# Mutating an antibody Fv against a Sphingomonadales DUF3572 protein

The target is a DUF3572 family protein from Sphingomonadales, or possibly one domain of it: MTIPIRESSGPEAKTVALMALSWVLQDEDRAQRLLSLTGLEPDHLRHALGDPAVLASILDFLANHERDLLSASEALDLSPDIIVAARNRLAPPPDEM

The starting Fv, numbered sequentially along each chain, is: VH: QVQLQESGPGLVKPSETLSLTCTVSGFSVTNHLSHWVRQAPGKGLEWLGVIGILGFTNYNTPFTSRLTISVDTSKNQFSLKLSSVTAADTAVYYCARQRGTYFDHWGQGTLVTVSS VL: EIVLTQSPDFQSVTPKEKVTITCRASQSVEKFLHWYQQKPDQSPKLLINHASTLLSGIPSRFSGSGSGTDFTLTINSLEAEDAATYYCQQGGSTVVTFGQGTKLEIK

The two are predicted to dock like this:
Amino acid sequence: MTIPIRESSGPEAKTVALMALSWVLQDEDRAQRLLSLTGLEPDHLRHALGDPAVLASILDFLANHERDLLSASEALDLSPDIIVAARNRLAPPPDEM
Amino acid sequence: QVQLQESGPGLVKPSETLSLTCTVSGFSVTNHLSHWVRQAPGKGLEWLGVIGILGFTNYNTPFTSRLTISVDTSKNQFSLKLSSVTAADTAVYYCARQRGTYFDHWGQGTLVTVSS
Amino acid sequence: EIVLTQSPDFQSVTPKEKVTITCRASQSVEKFLHWYQQKPDQSPKLLINHASTLLSGIPSRFSGSGSGTDFTLTINSLEAEDAATYYCQQGGSTVVTFGQGTKLEIK
Repeated sequence: MTIPIRESSGPEAKTVALMALSWVLQDEDRAQRLLSLTGLEPDHLRHALGDPAVLASILDFLANHERDLLSASEALDLSPDIIVAARNRLAPPPDEM
Repeated sequence: QVQLQESGPGLVKPSETLSLTCTVSGFSVTNHLSHWVRQAPGKGLEWLGVIGILGFTNYNTPFTSRLTISVDTSKNQFSLKLSSVTAADTAVYYCARQRGTYFDHWGQGTLVTVSS
Repeated sequence: EIVLTQSPDFQSVTPKEKVTITCRASQSVEKFLHWYQQKPDQSPKLLINHASTLLSGIPSRFSGSGSGTDFTLTINSLEAEDAATYYCQQGGSTVVTFGQGTKLEIK
């Protein structure tokens, strides 16, 4: 059985990423870790939110740290699987046939 | 306590621009996706659009040419401008806060009447 | 655009009876379907998120079920204060849509 349309479960990936960014920026420690790990400066982040790769790196930050992922999942009321699926839709893994 | 409150003129002339402001308290406009929804008298709810962190916006298709949503983080407010209004734009306008994919808090709504 | 069609549009019901309202989506929204209650001259109030999760403070006579395209809101023993219009809302798409509403009145 196949799930139709959008190729993965969950809300649209840009929306998930923007919600995640809002949550990350509420806490100074998380915000500092995000900026450090992504290499993005605050002013540049404002201009980069149209880039799917930037949005994917925000979700990568959560997907690669279980405690943050679970905390975001609870705060955003979205399952961890939905957050990871959104990351994959914004920056698909290397090609597979 | 999370609160949202709409404000703006209740009467707008046809062809002019409808302008509303939502003032929020108990949370920061930078921390949630913020929405406008309207309801014509006796009709259902109609989603207008969303503004998010750092000014990201998305608008319902019929409104893309007339609608602007903006945010003023220093005042903890977000705003709606709808240009070229007609009687069909007469409605109660709500601002709402998103959590998950649903709206957990709404303003009380403000009626805007479009009339000569 | 995902269209949500509610049924019925209007229902007059006797207190203490069971009420069932349906919402059908034109394409799957998985469990991202939410229910609101709106009383006259009030803003909508969230009752149920994710098809079946009852919000804190909402009476247990309200329940929701469904997934994919077919969803149901149930009021097991209707009370007078439940007279209102009920809306479903989907969050599966960036374009949010609502059902057309179901108005409940007490006989």

All structures and binding outcomes here are computed by a structure prediction model, and none comes from an assay.

## CDR-H1, CDR-H2 and the VL loops

The first mutant changes VH leucine 33 to histidine and VL serine 93 to arginine. The leucine rests against target Met19, while the serine only grazes target Arg6. The mutant ranks worse, so the starting Fv remains the template, the design on which new mutations are made. No reliable complex emerges. A polar ring may suit methionine poorly, but the arginine could also be responsible.

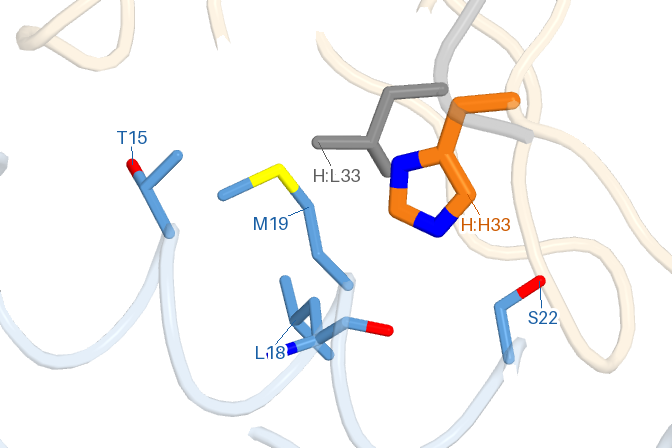
VH leucine 33 to histidine, with the old side chain gray, the new one orange, and target Thr15, Leu18, Met19 and Ser22 blue. The close-ups each come from a single predicted structure, whose polar contacts are dashed; the discussion ignores those that don't recur across predictions.

Next come VL glutamate 30 to threonine and VL serine 93 to methionine. The glutamate contacts target Ser9 and hydrogen-bonds to the backbone of target Gly10. Predicted affinity decreases sharply. The model cannot place this Fv with confidence; one possibility is that threonine is too short to reach that backbone.

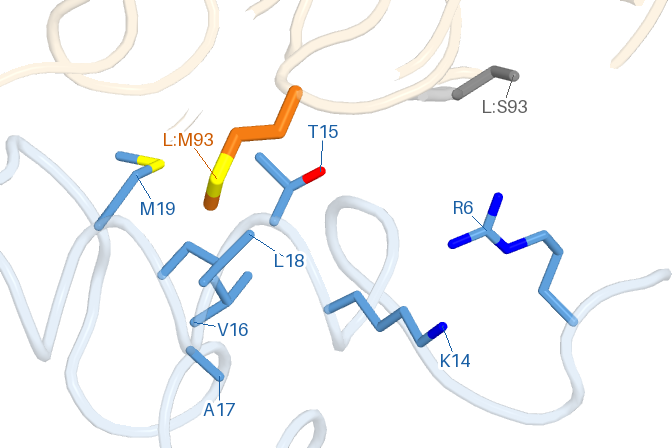
VL serine 93 to methionine, overlaid on the template's pose, with target Arg6 and Lys14 through Met19.

Another mutant pairs VH asparagine 31 to serine with VH leucine 54 to phenylalanine. The asparagine touches target Gln26, and the leucine lies against target Leu45, Arg46 and Leu49. This Fv is predicted to bind more tightly and becomes the template. VH Ser31 keeps its neighbor, while VH Phe54 adds target Leu25 to the existing contacts. The larger ring probably covers this leucine-rich patch better, although neither mutation is tested alone.

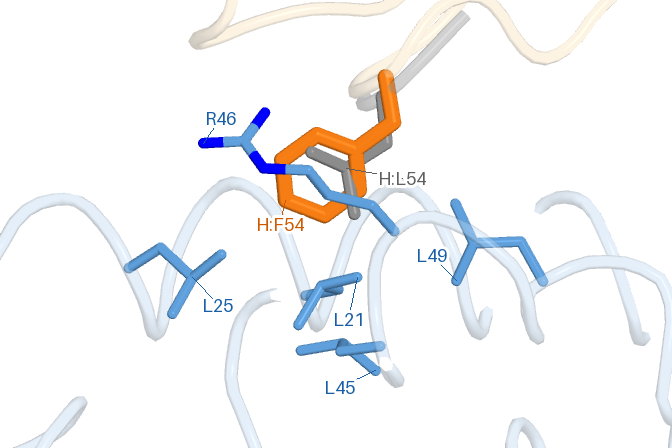
VH leucine 54 to phenylalanine, with target Leu21, Leu25, Leu45, Arg46 and Leu49.

## CDR-H3 and the VL contacts near target Pro11

VH tyrosine 102 to glycine is combined with VL glycine 92 to aspartate. The tyrosine leans on target Asp77 and hydrogen-bonds to it; VL Gly92 brushes target Pro11 and Glu12. By the model, the mutant is far less likely to bind. Its placement is uncertain, but losing the tyrosine and putting an acid near target Glu12 are both plausible costs.

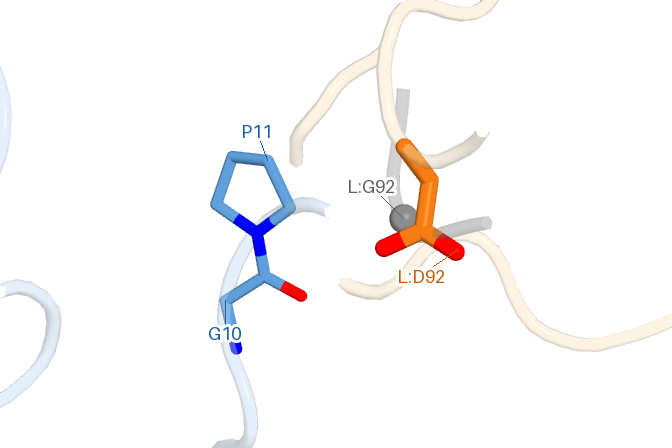
VL glycine 92 to aspartate, with target Gly10 and Pro11.

A single mutation, VL glutamate 30 to phenylalanine, replaces a side chain that now hydrogen-bonds to the backbone of target Ser9 and Gly10. It ranks far worse and yields no dependable pose. Phenylalanine cannot form those bonds, which suggests that they help hold this target loop.

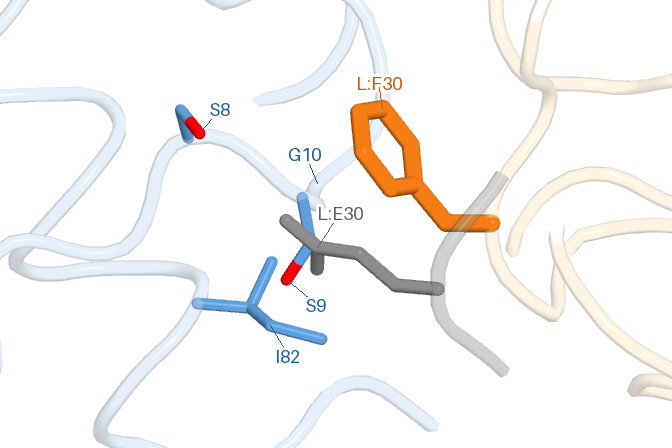
VL glutamate 30 to phenylalanine, with target Ser8, Ser9, Gly10 and Ile82.

The next pair is VH arginine 99 to leucine and VL threonine 94 to glycine. The arginine bonds to the backbone of target Glu74 and lies against target Asp77, while the threonine only skims target Glu12. Binding is predicted to be much weaker, and the pose is unresolved. The arginine has more to lose, though the pair does not isolate it.

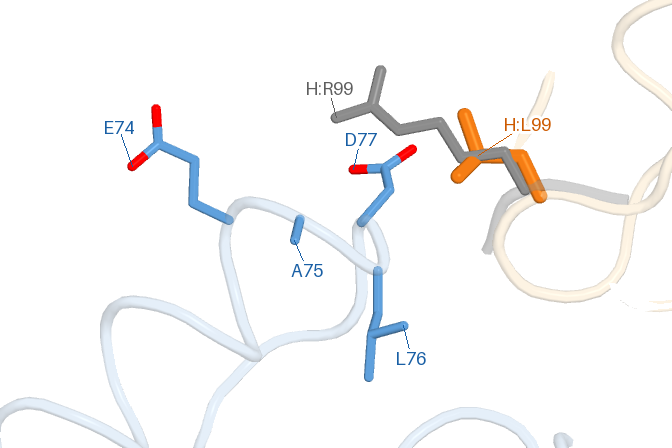
VH arginine 99 to leucine, with target Glu74 through Asp77.

VL glycine 92 to leucine adds a side chain where contact with target Pro11 and Glu12 is faint. Predicted affinity increases greatly, and this mutant becomes the template. VL Leu92 sits against target Gly10 and makes a backbone-to-backbone hydrogen bond with target Glu12. Replacing flexible glycine may steady the loop in a shape that permits this bond.

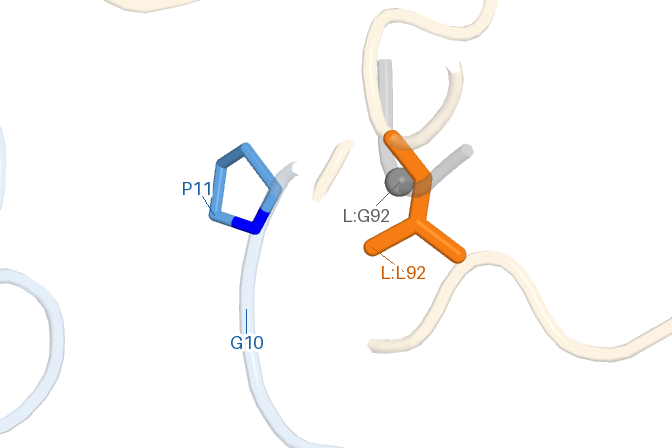
VL glycine 92 to leucine, with target Gly10 and Pro11.

## Around target Asp77 and Ile82

VH leucine 33 to isoleucine accompanies VH arginine 99 to histidine. The leucine touches target Met19; the arginine bonds to the backbone of target Glu74 and Ala75 and contacts target Asp77. The mutant ranks far worse. Isoleucine keeps the methionine contact, but histidine scarcely reaches target Ala75 and Asp77. The missing arginine bonds probably outweigh new ones from VH Ser31 to target Gln26 and from VL Glu30 to target Ser8.

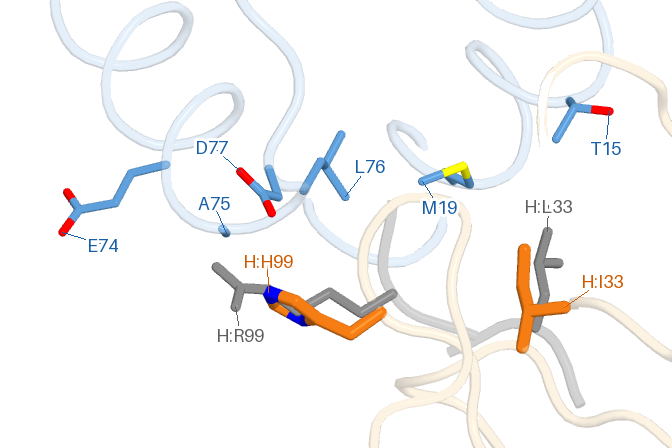
VH arginine 99 to histidine and VH leucine 33 to isoleucine, with target Thr15, Met19 and Glu74 through Asp77.

VH glycine 100 to arginine alters a residue whose backbone hydrogen-bonds to that of target Leu76. The model finds this Fv much less likely to bind and settles on no clear pose. So close an approach may leave little room for a side chain.

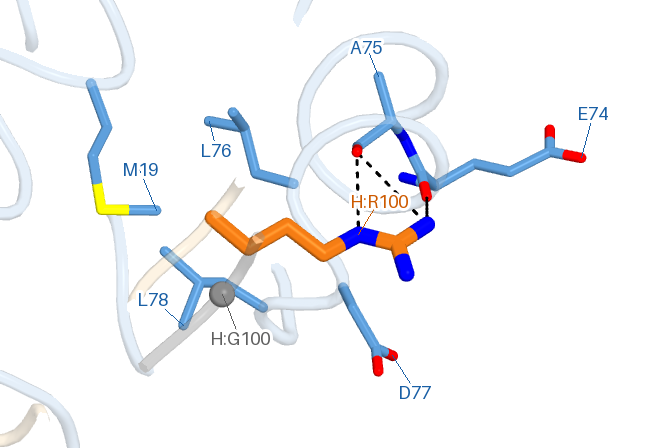
VH glycine 100 to arginine, with target Met19 and Glu74 through Leu78.

VL phenylalanine 32 to leucine replaces a ring lying against target Gly10, Pro11 and Ile82. Predicted affinity decreases. Leucine keeps the first two contacts but misses target Ile82, while VL His50 parts from target Asp77 and VL Leu92 from target Gly10. The ring seems to bridge two target segments that leucine cannot span.

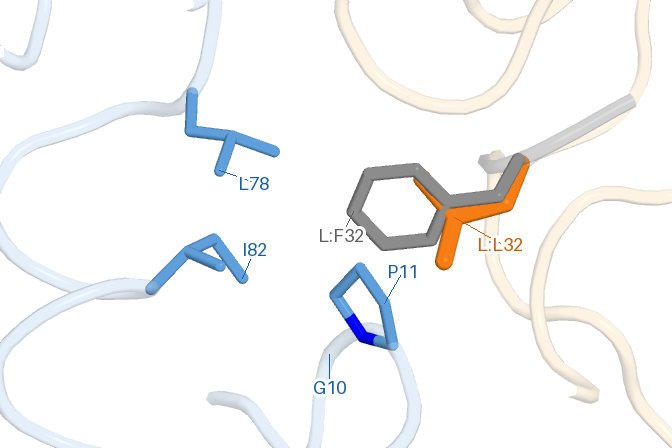
VL phenylalanine 32 to leucine, with target Gly10, Pro11, Leu78 and Ile82.

VH arginine 99 to leucine now joins VL phenylalanine 32 to serine, changing both that ring and the side chain bonded to target Glu74 and Ala75. The mutant is predicted to bind far more weakly. VH Leu99 touches target Leu76 and Asp77 without hydrogen bonding, and VL Ser32 has no lasting contact. A new bond from VL His50 to target Asp77 and contact between VL Leu92 and target Pro11 apparently cannot compensate.

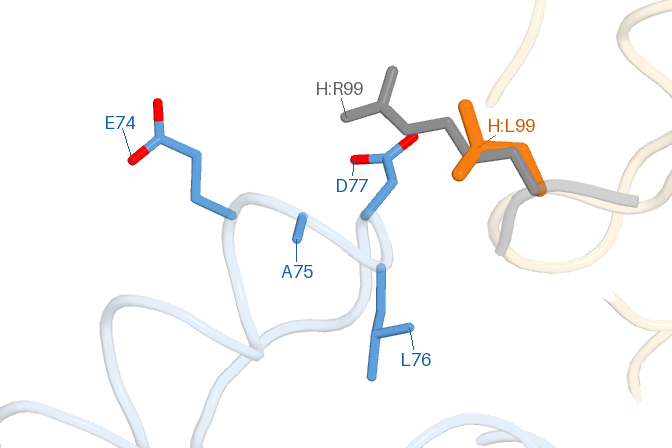
VH arginine 99 to leucine, with target Glu74, Ala75, Leu76 and Asp77.

VH threonine 101 to serine is paired with a framework mutation, VL asparagine 49 to phenylalanine. The threonine rests on target Pro11, and the asparagine grazes target Asp77. This pair ranks far worse, with no trustworthy complex to inspect. Either losing a methyl group beside the proline or crowding the aspartate with a ring could explain it.

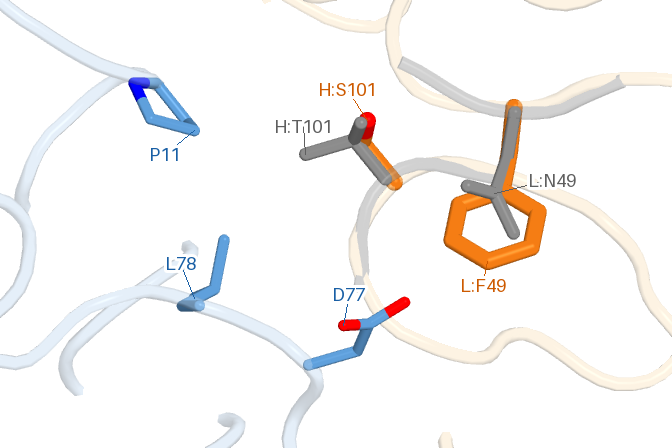
VH threonine 101 to serine and VL asparagine 49 to phenylalanine, overlaid on the template's pose, with target Pro11, Asp77 and Leu78.

VH glycine 100 to proline revisits the backbone partner of target Leu76. Predicted affinity decreases steeply. Proline touches target Asp77 and Leu78, and VL Thr94 gains a bond to target Thr15, but the backbone pairing disappears. VH Arg99 loses its bond to target Glu74, and both it and VH Tyr102 stop packing against target Asp77. Like the arginine mutant, this suggests that the loop needs glycine's small size or backbone freedom.

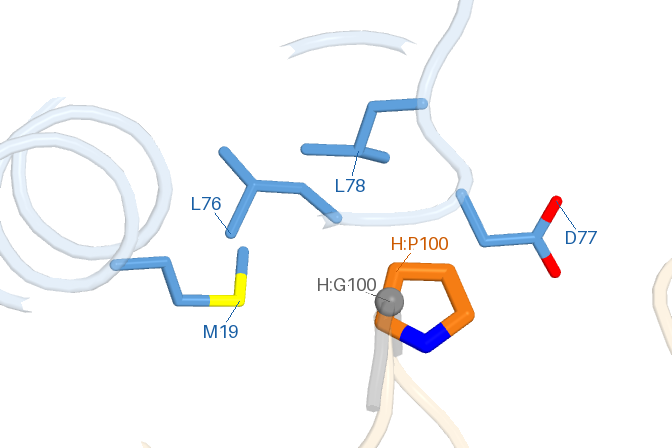
VH glycine 100 to proline, with target Met19, Leu76, Asp77 and Leu78.

## CDR-L3 and the VH flank

VL leucine 92 to valine shortens the residue that touches target Gly10 and pairs with the backbone of target Glu12. The mutant ranks about the same, and the template keeps leucine. The backbone bond survives, while the glycine contact and the bond from VL Thr94 to target Glu12 go. Backbone pairing thus seems to matter more than side-chain length.

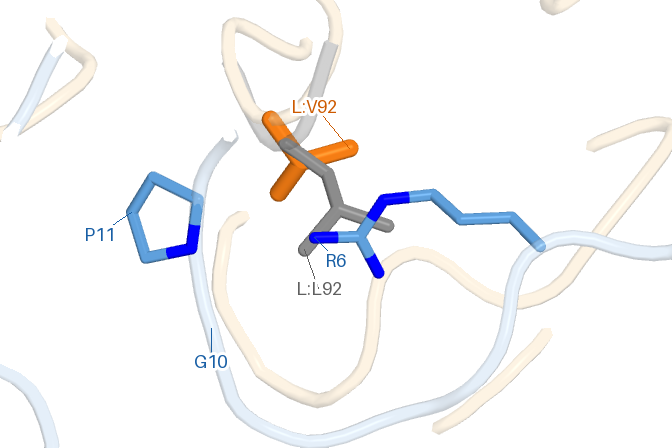
VL leucine 92 to valine, with target Arg6, Gly10 and Pro11.

VL serine 93 to glycine trims a residue that now brushes target Glu12. Predicted affinity is essentially unchanged, and the template stays. Glycine makes equally light contact, so the serine side chain probably contributes little. Elsewhere, VL Leu92 gains target Pro11, VH Ile53 loses target Leu21, and VL Thr94 loses its bond to target Glu12.

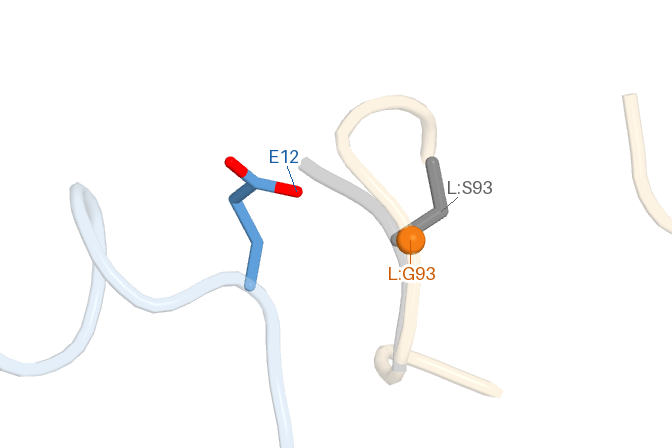
VL serine 93 to glycine, with target Glu12.

VH serine 34 to tryptophan and VL valine 95 to proline replace residues with no persistent target contact. The mutant is more likely to bind, by the model, and becomes the template. Neither new residue steadily touches the target, but the VH Thr30 backbone now bonds to target Gln26, and VL Ser93 settles against target Glu12. Direct contacts do not explain the gain; either mutation might support its loop's shape.

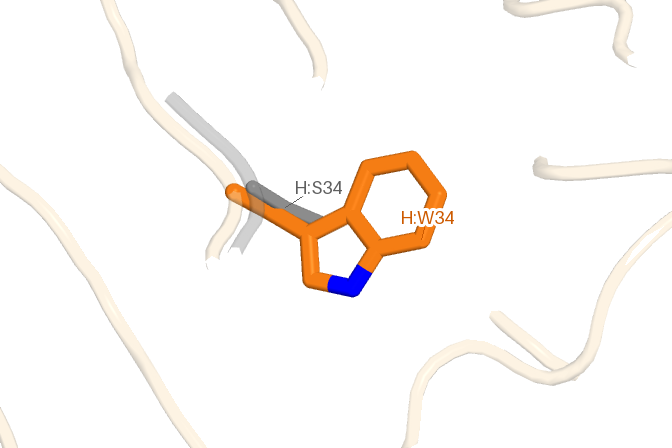
VH serine 34 to tryptophan, with no target residue near enough to draw.

VH leucine 33 to tyrosine comes with VH phenylalanine 56 to serine. The leucine meets target Met19, and the phenylalanine covers target Lys14 and Leu18. This mutant ranks far worse and cannot be placed reliably. Crowding at the first site and lost hydrophobic contact at the second are both possible.

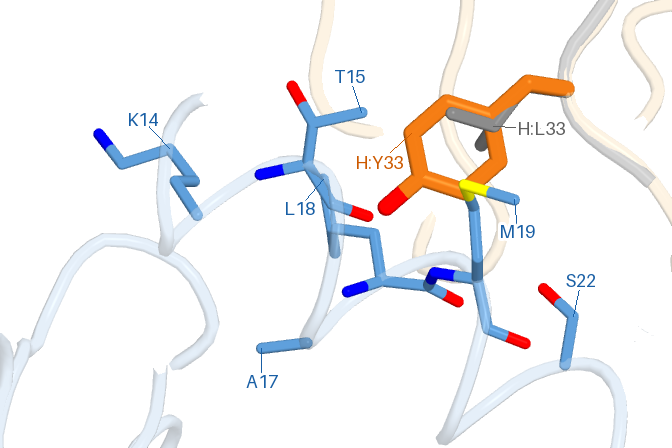
VH leucine 33 to tyrosine, overlaid on the template's pose, with target residues including Lys14, Leu18 and Met19.

## The whole interface

The best design carries VH Ser31, Trp34 and Phe54 with VL Leu92 and Pro95, and ranks far better than the start: VH: QVQLQESGPGLVKPSETLSLTCTVSGFSVTSHLWHWVRQAPGKGLEWLGVIGIFGFTNYNTPFTSRLTISVDTSKNQFSLKLSSVTAADTAVYYCARQRGTYFDHWGQGTLVTVSS VL: EIVLTQSPDFQSVTPKEKVTITCRASQSVEKFLHWYQQKPDQSPKLLINHASTLLSGIPSRFSGSGSGTDFTLTINSLEAEDAATYYCQQGLSTPVTFGQGTKLEIK

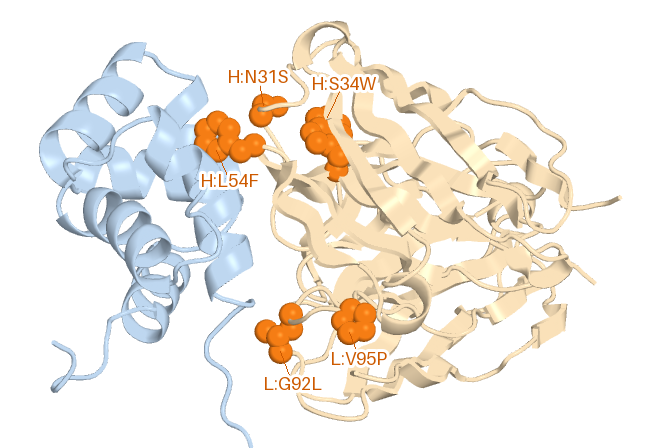
The final complex, with the target pale blue, the Fv pale orange and side chains that differ from the start as orange spheres.

The predictions favor hydrophobic side chains against the target's helices: VH Leu33 on target Met19, VH Ile53 and Phe54 around target Leu25, and VH Phe56 on target Leu18. Along target Glu74 to Asp77, they favor a long hydrogen-bond donor at VH 99, glycine at VH 100 and tyrosine at VH 102. Of these, only the glycine is probed by single mutations.

For the target loop from Ser9 to Glu12, they favor a hydrogen-bond acceptor such as glutamate at VL 30, an aromatic ring at VL 32, and leucine or valine at VL 92. VH Trp34 and VL Pro95 are favored as a pair, and VL 93 accepts serine or glycine. The changes to avoid, by the model, are those that add bulk at VH 100, shrink the ring at VL 32, or give up hydrogen bonds to the target's backbone.